# Tuning a minibinder against a GntR family regulator

The starting design is a 69-residue minibinder that lays its second strand alongside a strand of its target, a GntR family transcriptional regulator from *Gemmiger formicilis*.

Target sequence: MRGIGTVINRDVVNLARRMDQKFEFTQMIRARGMQPNSDDLRVSRHTADADAAQALNISLDTPVYYICRRVLADNTPVLFSTDIVPCSLFGTTRTDGIDFTRPIFNILDEACGIQVSSTITHLRAAMGDPAVRHALALQHDQALLELSETCYSRLCRPVLRCRTFYTDFF

Starting design: MKKRYYVVLRDADGNAVILSDDDEDKLLSSIPIDLDSGEYEVLARNLKSFAEVLEFLKKHGIPISKFIQ

Here is the predicted structure of the unmutated complex.
Amino acid sequence: MRGIGTVINRDVVNLARRMDQKFEFTQMIRARGMQPNSDDLRVSRHTADADAAQALNISLDTPVYYICRRVLADNTPVLFSTDIVPCSLFGTTRTDGIDFTRPIFNILDEACGIQVSSTITHLRAAMGDPAVRHALALQHDQALLELSETCYSRLCRPVLRCRTFYTDFF
Amino acid sequence: MKKRYYVVLRDADGNAVILSDDDEDKLLSSIPIDLDSGEYEVLARNLKSFAEVLEFLKKHGIPISKFIQ
């Protein structure tokens, strides 16, 4: 099935620091003369939901970390993200010492030894569930942009699933 | 710091799919997508930031412009 472009992308070991698209959004906020900020960082441990299990090729019983946060422009929430990563990638490393405010690609590299290489992102209009709408302080039935991203390691294995909701600020 | 490179595709349902990699020459090779299958149309190549991707999508009226503006 997925022969998985694995054979061709063998050169990822030369990768250095990575910026994820969330960093680019903070720069877009600054470009509009506003101050980006993030808050509501939450790290929790659950079994994978159906979307994460399929995207990461893991079973529904697999433990994963959910890493959620908001990004704000001045004081208005404009982005809500959830990063989902299998707990097994951390091995026996204690996560209570990890600074999850840092870019997730850097955390995977430094704590797990995993360099993200390729990503695939699907875009759709979505309303978001009540938790997302509450986190974004939405007062009406406005639609959001939903980005569903799967990130692959240099060994061409899926290692990170991201779901991000953007308001019309962007 | 390494930059990321982006390709914009359109899937069979007309929705945007964005690929990225930090190696421009290997952008399409590490992701399980078969561009020869006819399921995807390449709309843009050699984009160098997500901001460029968004600008491309807005300029060409691809679905997200209704919800970003």

All structures and binding changes here are computed predictions, not measurements.

Target residues are always marked as such; all others are the binder's. Ala16, Ile18 and Ser20 form backbone hydrogen bonds with target Leu123, Thr121 and Thr119. In the helix, Phe50 and Leu54 rest against target Phe25, while Ile64, Phe67 and Ile68 add nonpolar contacts from the C-terminal tail. Each mutant is made from, and compared with, the best design so far.

## 1. What does glutamate in place of Lys3 do?

Predicted binding is about the same, so Lys3 stays. Neither side chain makes a lasting target contact from this loop position, which may explain why reversing the charge matters little.

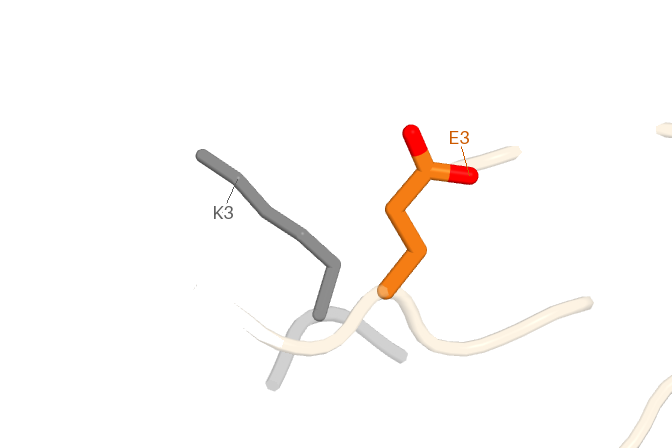
Glutamate (orange) in place of Lys3 (gray), with no target residue (blue in other close-ups) near enough to draw. Here and below, any dashes link polar atoms that lie close in one sampled model; the text goes by what most predictions agree on, which may be fewer bonds.

## 2. What about serine in place of Asp21, valine in place of Ile31, leucine in place of Phe50 and valine in place of Phe56?

Predicted binding is stronger, and all four mutations are carried forward. The binder shifts: Ser21 keeps the strand's hydrogen bond to target Ser118, and Asp22 extends the backbone pairing to target Ser117. In the following loop, Val31 settles against target Ile120 and Tyr152. These gains may outweigh the helix's lost aromatic packing at position 50. Position 56 remains off the interface.

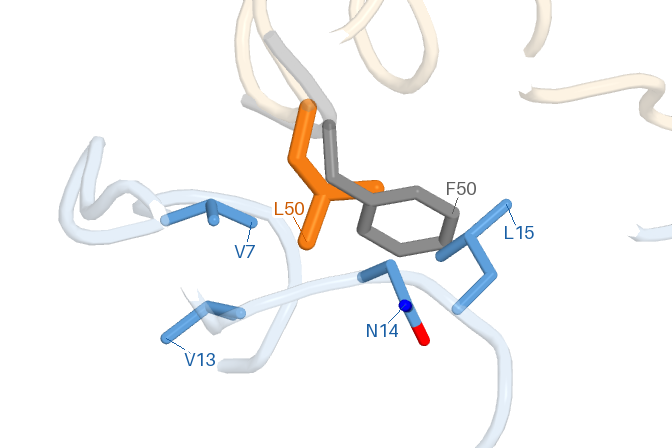
Leucine in place of Phe50, the old binder overlaid on the new pose, with target Val13, Asn14 and Leu15.

## 3. How do aspartate in place of Asn15, valine in place of Ile18 and glutamine in place of Tyr40 fare?

The mutant scores below the best design so far. Val18 preserves the strand pairing and the contact with target Leu123, Asp15 stays peripheral, and Gln40, in the third strand, loses only a glancing touch on target His122. The contacts do not explain the drop.

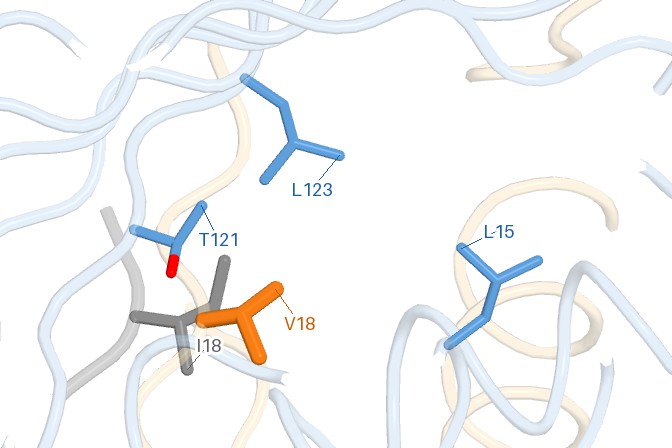
Valine in place of Ile18, with target Leu15, Thr121 and Leu123.

## 4. What follows from lysine in place of Arg4, glutamate in place of Lys26 and Ser49, and arginine in place of Pro32?

These loop mutations are predicted to diminish binding. Lys4 lacks arginine's hydrogen bond to the backbone of target Ser117. Arg32 bonds to the backbone of target Cys156 but gives up proline's nonpolar fit against target Ile120 and Tyr152. Either loss could contribute.

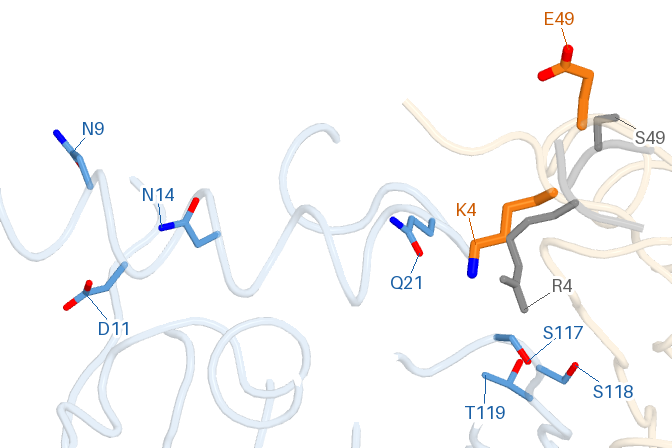
Lysine in place of Arg4 and glutamate in place of Ser49, with target Asn14, Gln21 and Ser117.

## 5. What about phenylalanine in place of Tyr6, glutamine in place of Ser21 and isoleucine in place of Phe67?

Predicted binding is weaker. The longer Gln21 hydrogen-bonds to target Ser117 instead of Ser118, and Ile67 keeps contact with target Leu145 but loses Leu144. Position 6, in the first strand, has no stable contact either way, so the other two seem likelier causes.

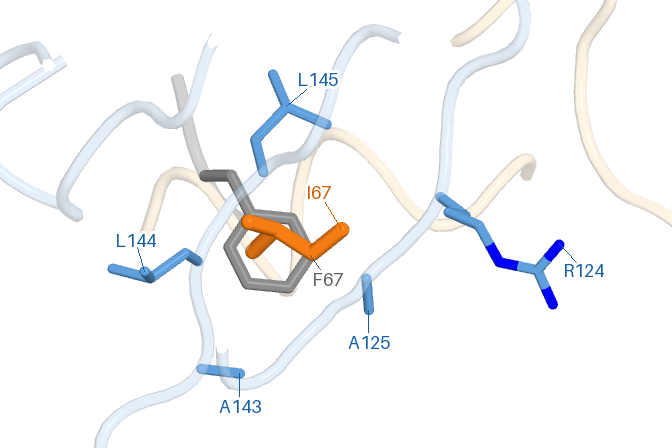
Isoleucine in place of Phe67, with target Leu144 and Leu145.

## 6. How do arginine in place of Lys2, glutamine in place of Lys48 and leucine in place of Phe67 fare?

The mutant scores about level and is not kept. Arg2 leaves a positive charge near target Arg154, and loop position 48 stays out of contact. Leu67 holds target Leu145 without Leu144, suggesting that the latter contact is dispensable.

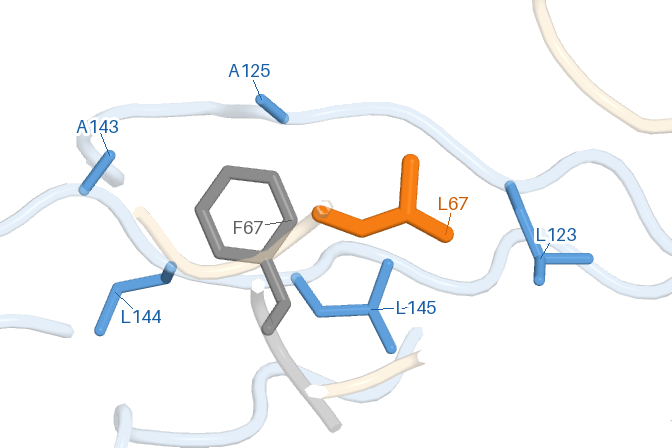
Leucine in place of Phe67, with target Leu123, Leu144 and Leu145.

## 7. What do asparagine in place of Ile18, arginine in place of Ser21 and leucine in place of Phe67 do?

The combination is computed to be unfavorable. Polar Asn18 retains the backbone pairing but leaves target Leu123, and Arg21 moves its hydrogen bond from target Ser118 to Ser117. Since mutant 6 tolerates Leu67, suspicion falls on the strand mutations.

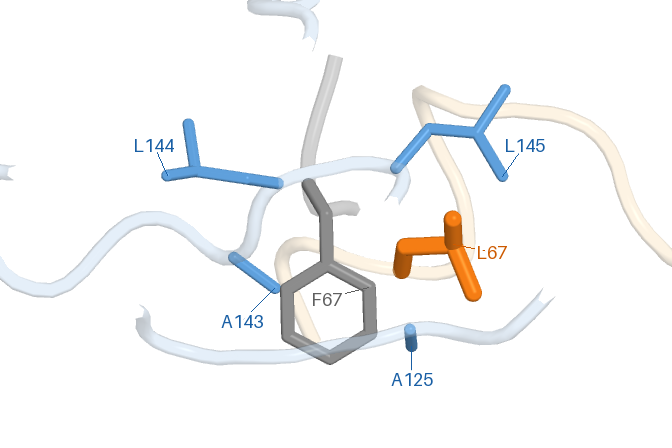
Leucine in place of Phe67, the old binder overlaid on the new pose, with target Ala125 and Leu145.

## 8. What about isoleucine in place of Lys2, methionine in place of Ile18, arginine in place of Ser21 and glutamate in place of Pro32?

By the model, this mutant is less likely to bind. Ile2 removes the like charge beside target Arg154, and Met18 leans on target Thr121 instead of Leu123. Two plausible costs recur: Arg21 loses the hydrogen bond to target Ser118, and charged Glu32 abandons target Ile120 and Tyr152.

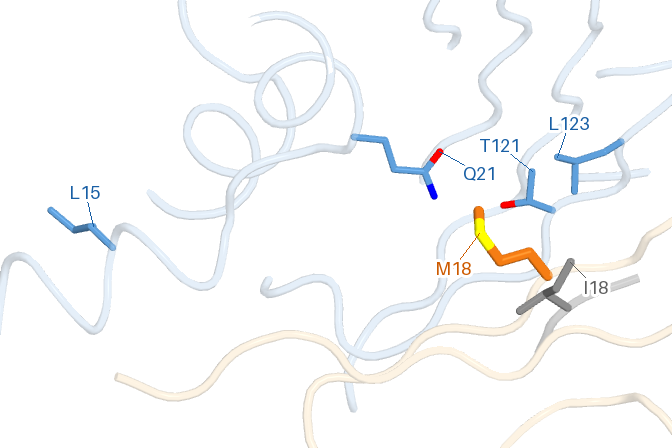
Methionine in place of Ile18, with target Thr121 and Leu123.

## 9. What follows from threonine in place of Val17, tryptophan in place of Ser30 and methionine in place of Phe67?

Predicted binding hardly changes, and none is kept. Thr17 adds a hydrogen bond to target His122, and Met67 still meets target Leu145. Trp30 trades a hydrogen bond to target Ser118 for packing against target Tyr152 and Cys156, while Val31 loses that tyrosine. Gains and losses may cancel.

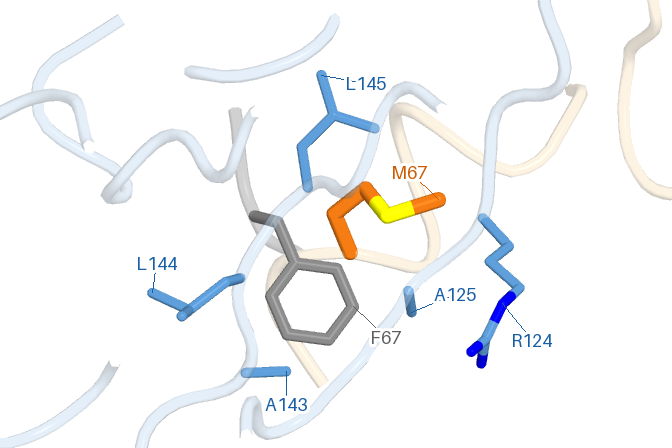
Methionine in place of Phe67, with target Leu144 and Leu145.

## 10. How do serine in place of Asn15, leucine in place of Ile18 and glutamate in place of Gln69 fare?

They score below the best design so far. Position 15 and terminal position 69 only graze the target, before and after. Leu18, equally nonpolar but differently branched, loses contact with target Leu123, though its share of the drop is unclear.

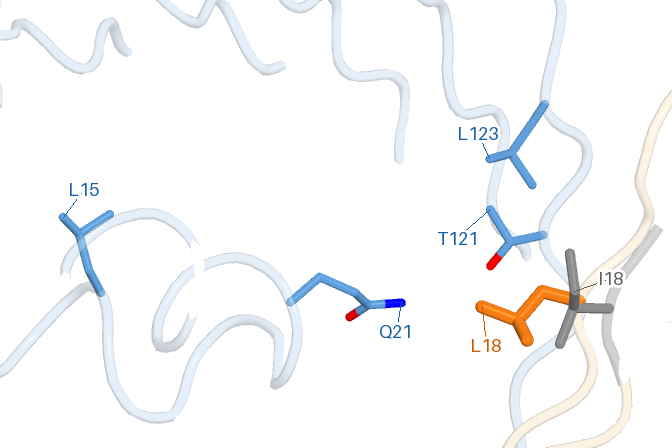
Leucine in place of Ile18, with target Thr121 and Leu123.

## 11. What about phenylalanine in place of Arg4, arginine in place of Ile18, serine in place of Asp22 and alanine in place of Leu54?

Predicted binding is similar, so the design stays as it is. Phe4 swaps a hydrogen bond for packing against target Arg17, and helix position 54 is already out of contact. Ser22 loses aspartate's salt bridge with target Arg154, but Arg18 forms one with target Glu149, perhaps compensating.

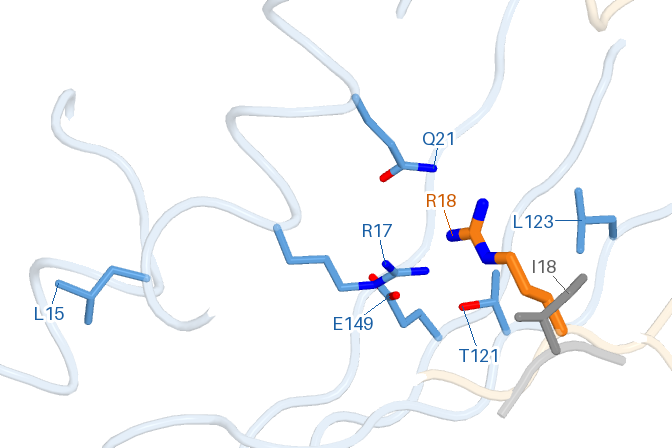
Arginine in place of Ile18, with target Thr121 and Glu149.

## 12. What do glutamate in place of Lys2, phenylalanine in place of Leu57 and leucine in place of Ile64 do?

The set is computed to be roughly neutral and is left behind. The larger Phe57 reaches target Leu123 from the helix as Leu64 lets go of it. Glu2 removes the like charge near target Arg154, without evident net benefit.

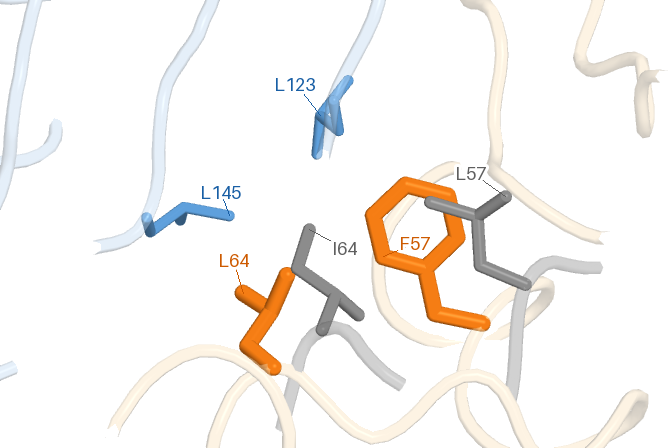
Leucine in place of Ile64 and phenylalanine in place of Leu57, with target Leu123 and Leu145.

## 13. What does leucine in place of Val31 do?

This single mutation is predicted to boost binding and is carried forward. Leu31 keeps target Ile120 and Tyr152 and also reaches target Ser118. Ser30 loses its hydrogen bond, but Lys26 now bonds to target Ser117 and the backbone of target Arg154. The longer nonpolar side chain probably fills this patch better and helps reseat the loop.

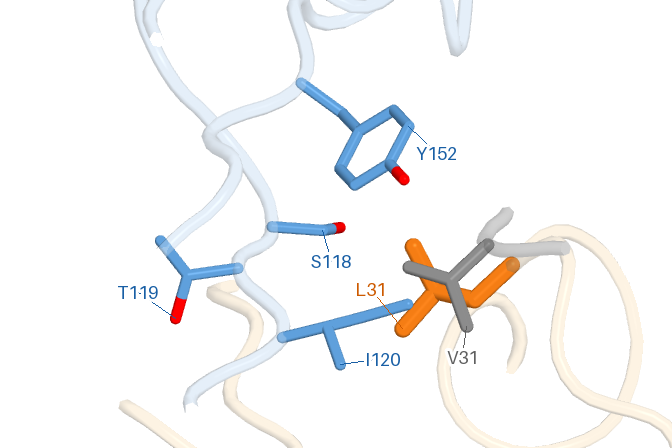
Leucine in place of Val31, with target Ser118, Ile120 and Tyr152.

## 14. What about aspartate in place of Asn15, threonine in place of Ile18, and tyrosine in place of Ser20 and Asp22?

Predicted binding is far weaker. Positions 18, 20 and 22 all lose their backbone hydrogen bonds, the salt bridge with target Arg154 disappears, and Asp15, Val17 and Leu19 lose their packing. The bulky tyrosines may prise the paired strands apart.

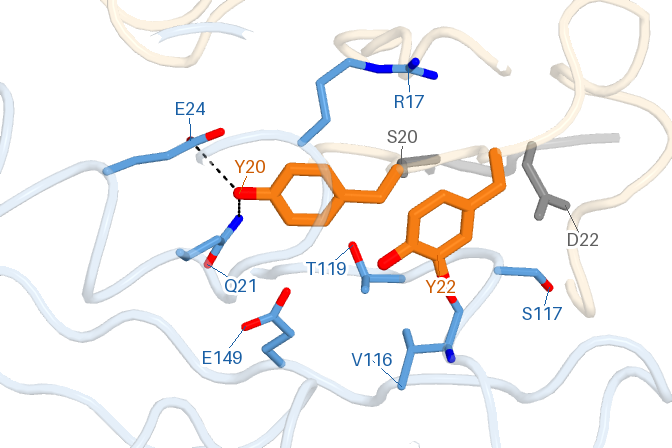
Tyrosine in place of Ser20 and Asp22, with target Ser117 and Thr119.

## 15. How do threonine in place of Ala16 and Val17, and alanine in place of Ser20, fare?

The mutant is less likely to bind, by the model. The strand's backbone bonds at positions 16 and 20 survive, and Thr17 bonds to target His122, as it does in the neutral mutant 9. That points tentatively to position 16 or 20, but the contacts offer no clear cause.

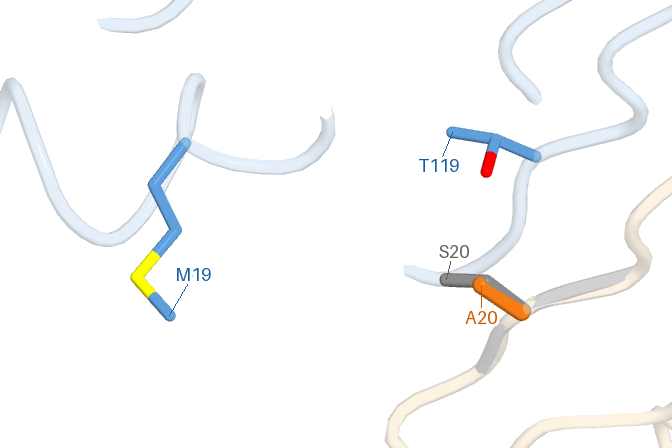
Alanine in place of Ser20, with target Met19 and Thr119.

## 16. What follows from phenylalanine in place of Leu50 and Ile68, and proline in place of Ser65?

The mutant scores above the best design so far, and all three are carried forward. Where the old residues make little or no contact, Phe50 meets target Met19, Pro65 lies against target Leu145, Leu147 and Tyr166, and Phe68 covers target Met28, Leu147 and Tyr166.

The unchanged Phe67 now reaches target Phe25 and Met28. Rigid proline and the added ring plausibly seat the tail on this hydrophobic surface, though no mutation can be credited alone. Ile18 loses its packing against target Leu123, so that contact appears inessential.

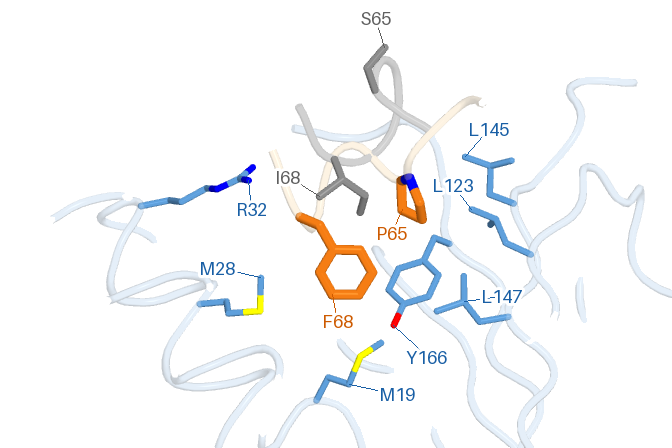
Phenylalanine in place of Ile68 and proline in place of Ser65, with target Met28, Leu145, Leu147 and Tyr166.

## 17. What about arginine in place of Asn15, lysine in place of Val17, and glutamate in place of Leu19 and Asp22?

They are predicted to diminish binding greatly. Arg15, Lys17 and Glu22 preserve their predecessors' contacts, but Glu19 only brushes target Ile120, and the tail loses some packing. Putting a charge where leucine covers a nonpolar side chain is a likely cost.

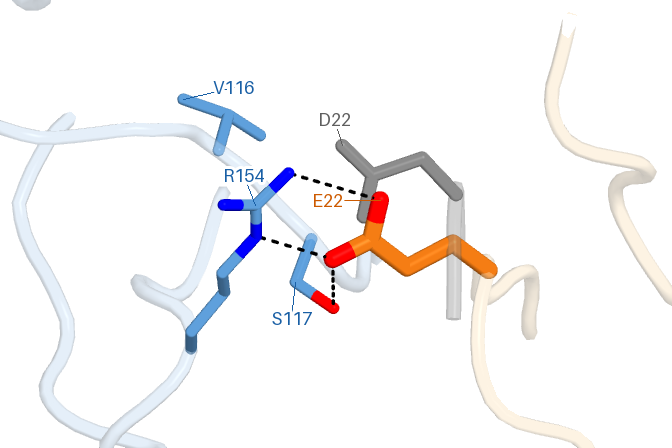
Glutamate in place of Asp22, with target Val116, Ser117 and Arg154.

## 18. What do glutamine in place of Asn15, asparagine in place of Lys26 and tryptophan in place of Gln69 do?

They are computed to be unfavorable. Asn26 loses lysine's contacts with target Ser117, Arg154 and Cys156, perhaps for lack of reach. Gln15 loosens from target Arg124, and position 69 loses its backbone hydrogen bond to target Arg32, so each could contribute.

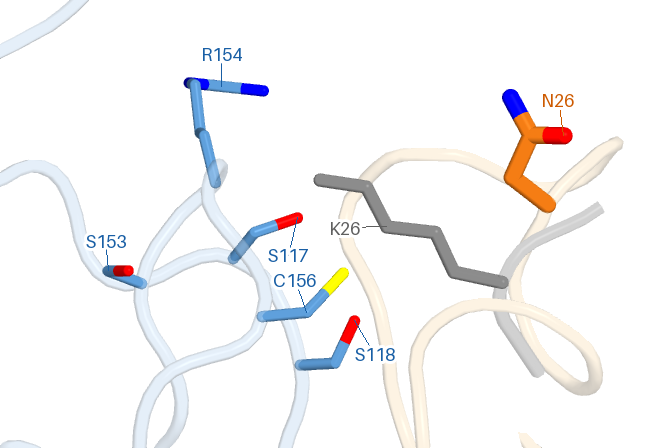
Asparagine in place of Lys26, with target Ser117, Arg154 and Cys156.

## 19. How do lysine in place of Leu31, isoleucine in place of Lys66 and leucine in place of Phe67 fare?

Predicted binding is weaker. Charged Lys31 leaves target Ile120 and Tyr152, and Ile66 loses target Arg32 and Asp168. Phe67 nestles among target Phe25, Met28, Ile29, Val78, Leu79, Tyr166 and Phe170, whereas Leu67 merely grazes the tyrosine. Although mutant 6 tolerates leucine here, the ring may matter more with the tail reseated.

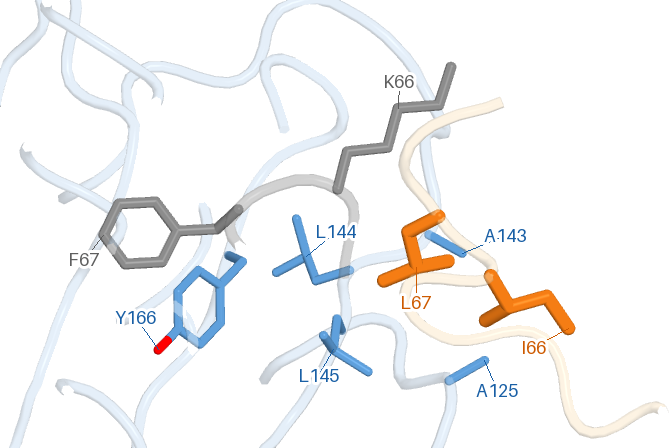
Leucine in place of Phe67 and isoleucine in place of Lys66, the old binder overlaid on the new pose, with target Leu145 and Tyr166.

## What this target wants from a binder

The best design overall is mutant 16, with far stronger predicted binding than the start.

Final design: MKKRYYVVLRDADGNAVILSSDDEDKLLSSLPIDLDSGEYEVLARNLKSFAEVLEVLKKHGIPIPKFFQ

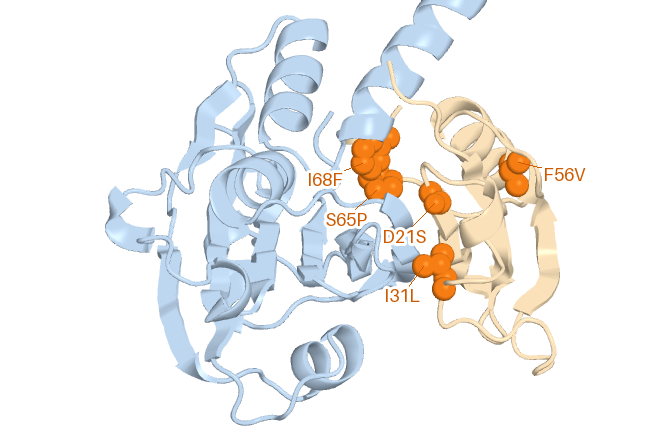
The final complex, with the target pale blue, the binder pale orange and side chains that differ from the start as orange spheres.

The predictions favor an intact strand pairing, with positions 16, 18, 20 and 22 bonded to the backbone of target residues 117 to 123. Along it they favor isoleucine at 18, nonpolar Leu19, small serines at 20 and 21, and an acid at 22 facing target Arg154. The largest predicted losses come when several bulky or charged residues enter this stretch together.

They also favor filling two hydrophobic patches. Leu31 and Pro32 cover target Ile120 and Tyr152, with the long Lys26 adding hydrogen bonds nearby. In the tail, rigid Pro65 and aromatic Phe67 and Phe68 occupy the surface around target Phe25, Met28, Leu147 and Tyr166.

The predictions argue against charges at 19, 31 or 32, long side chains at 21, and shrinking Phe67 once it is buried. Of the gains, only leucine at 31 is tested alone; the other preferences are inferred from mutations made together.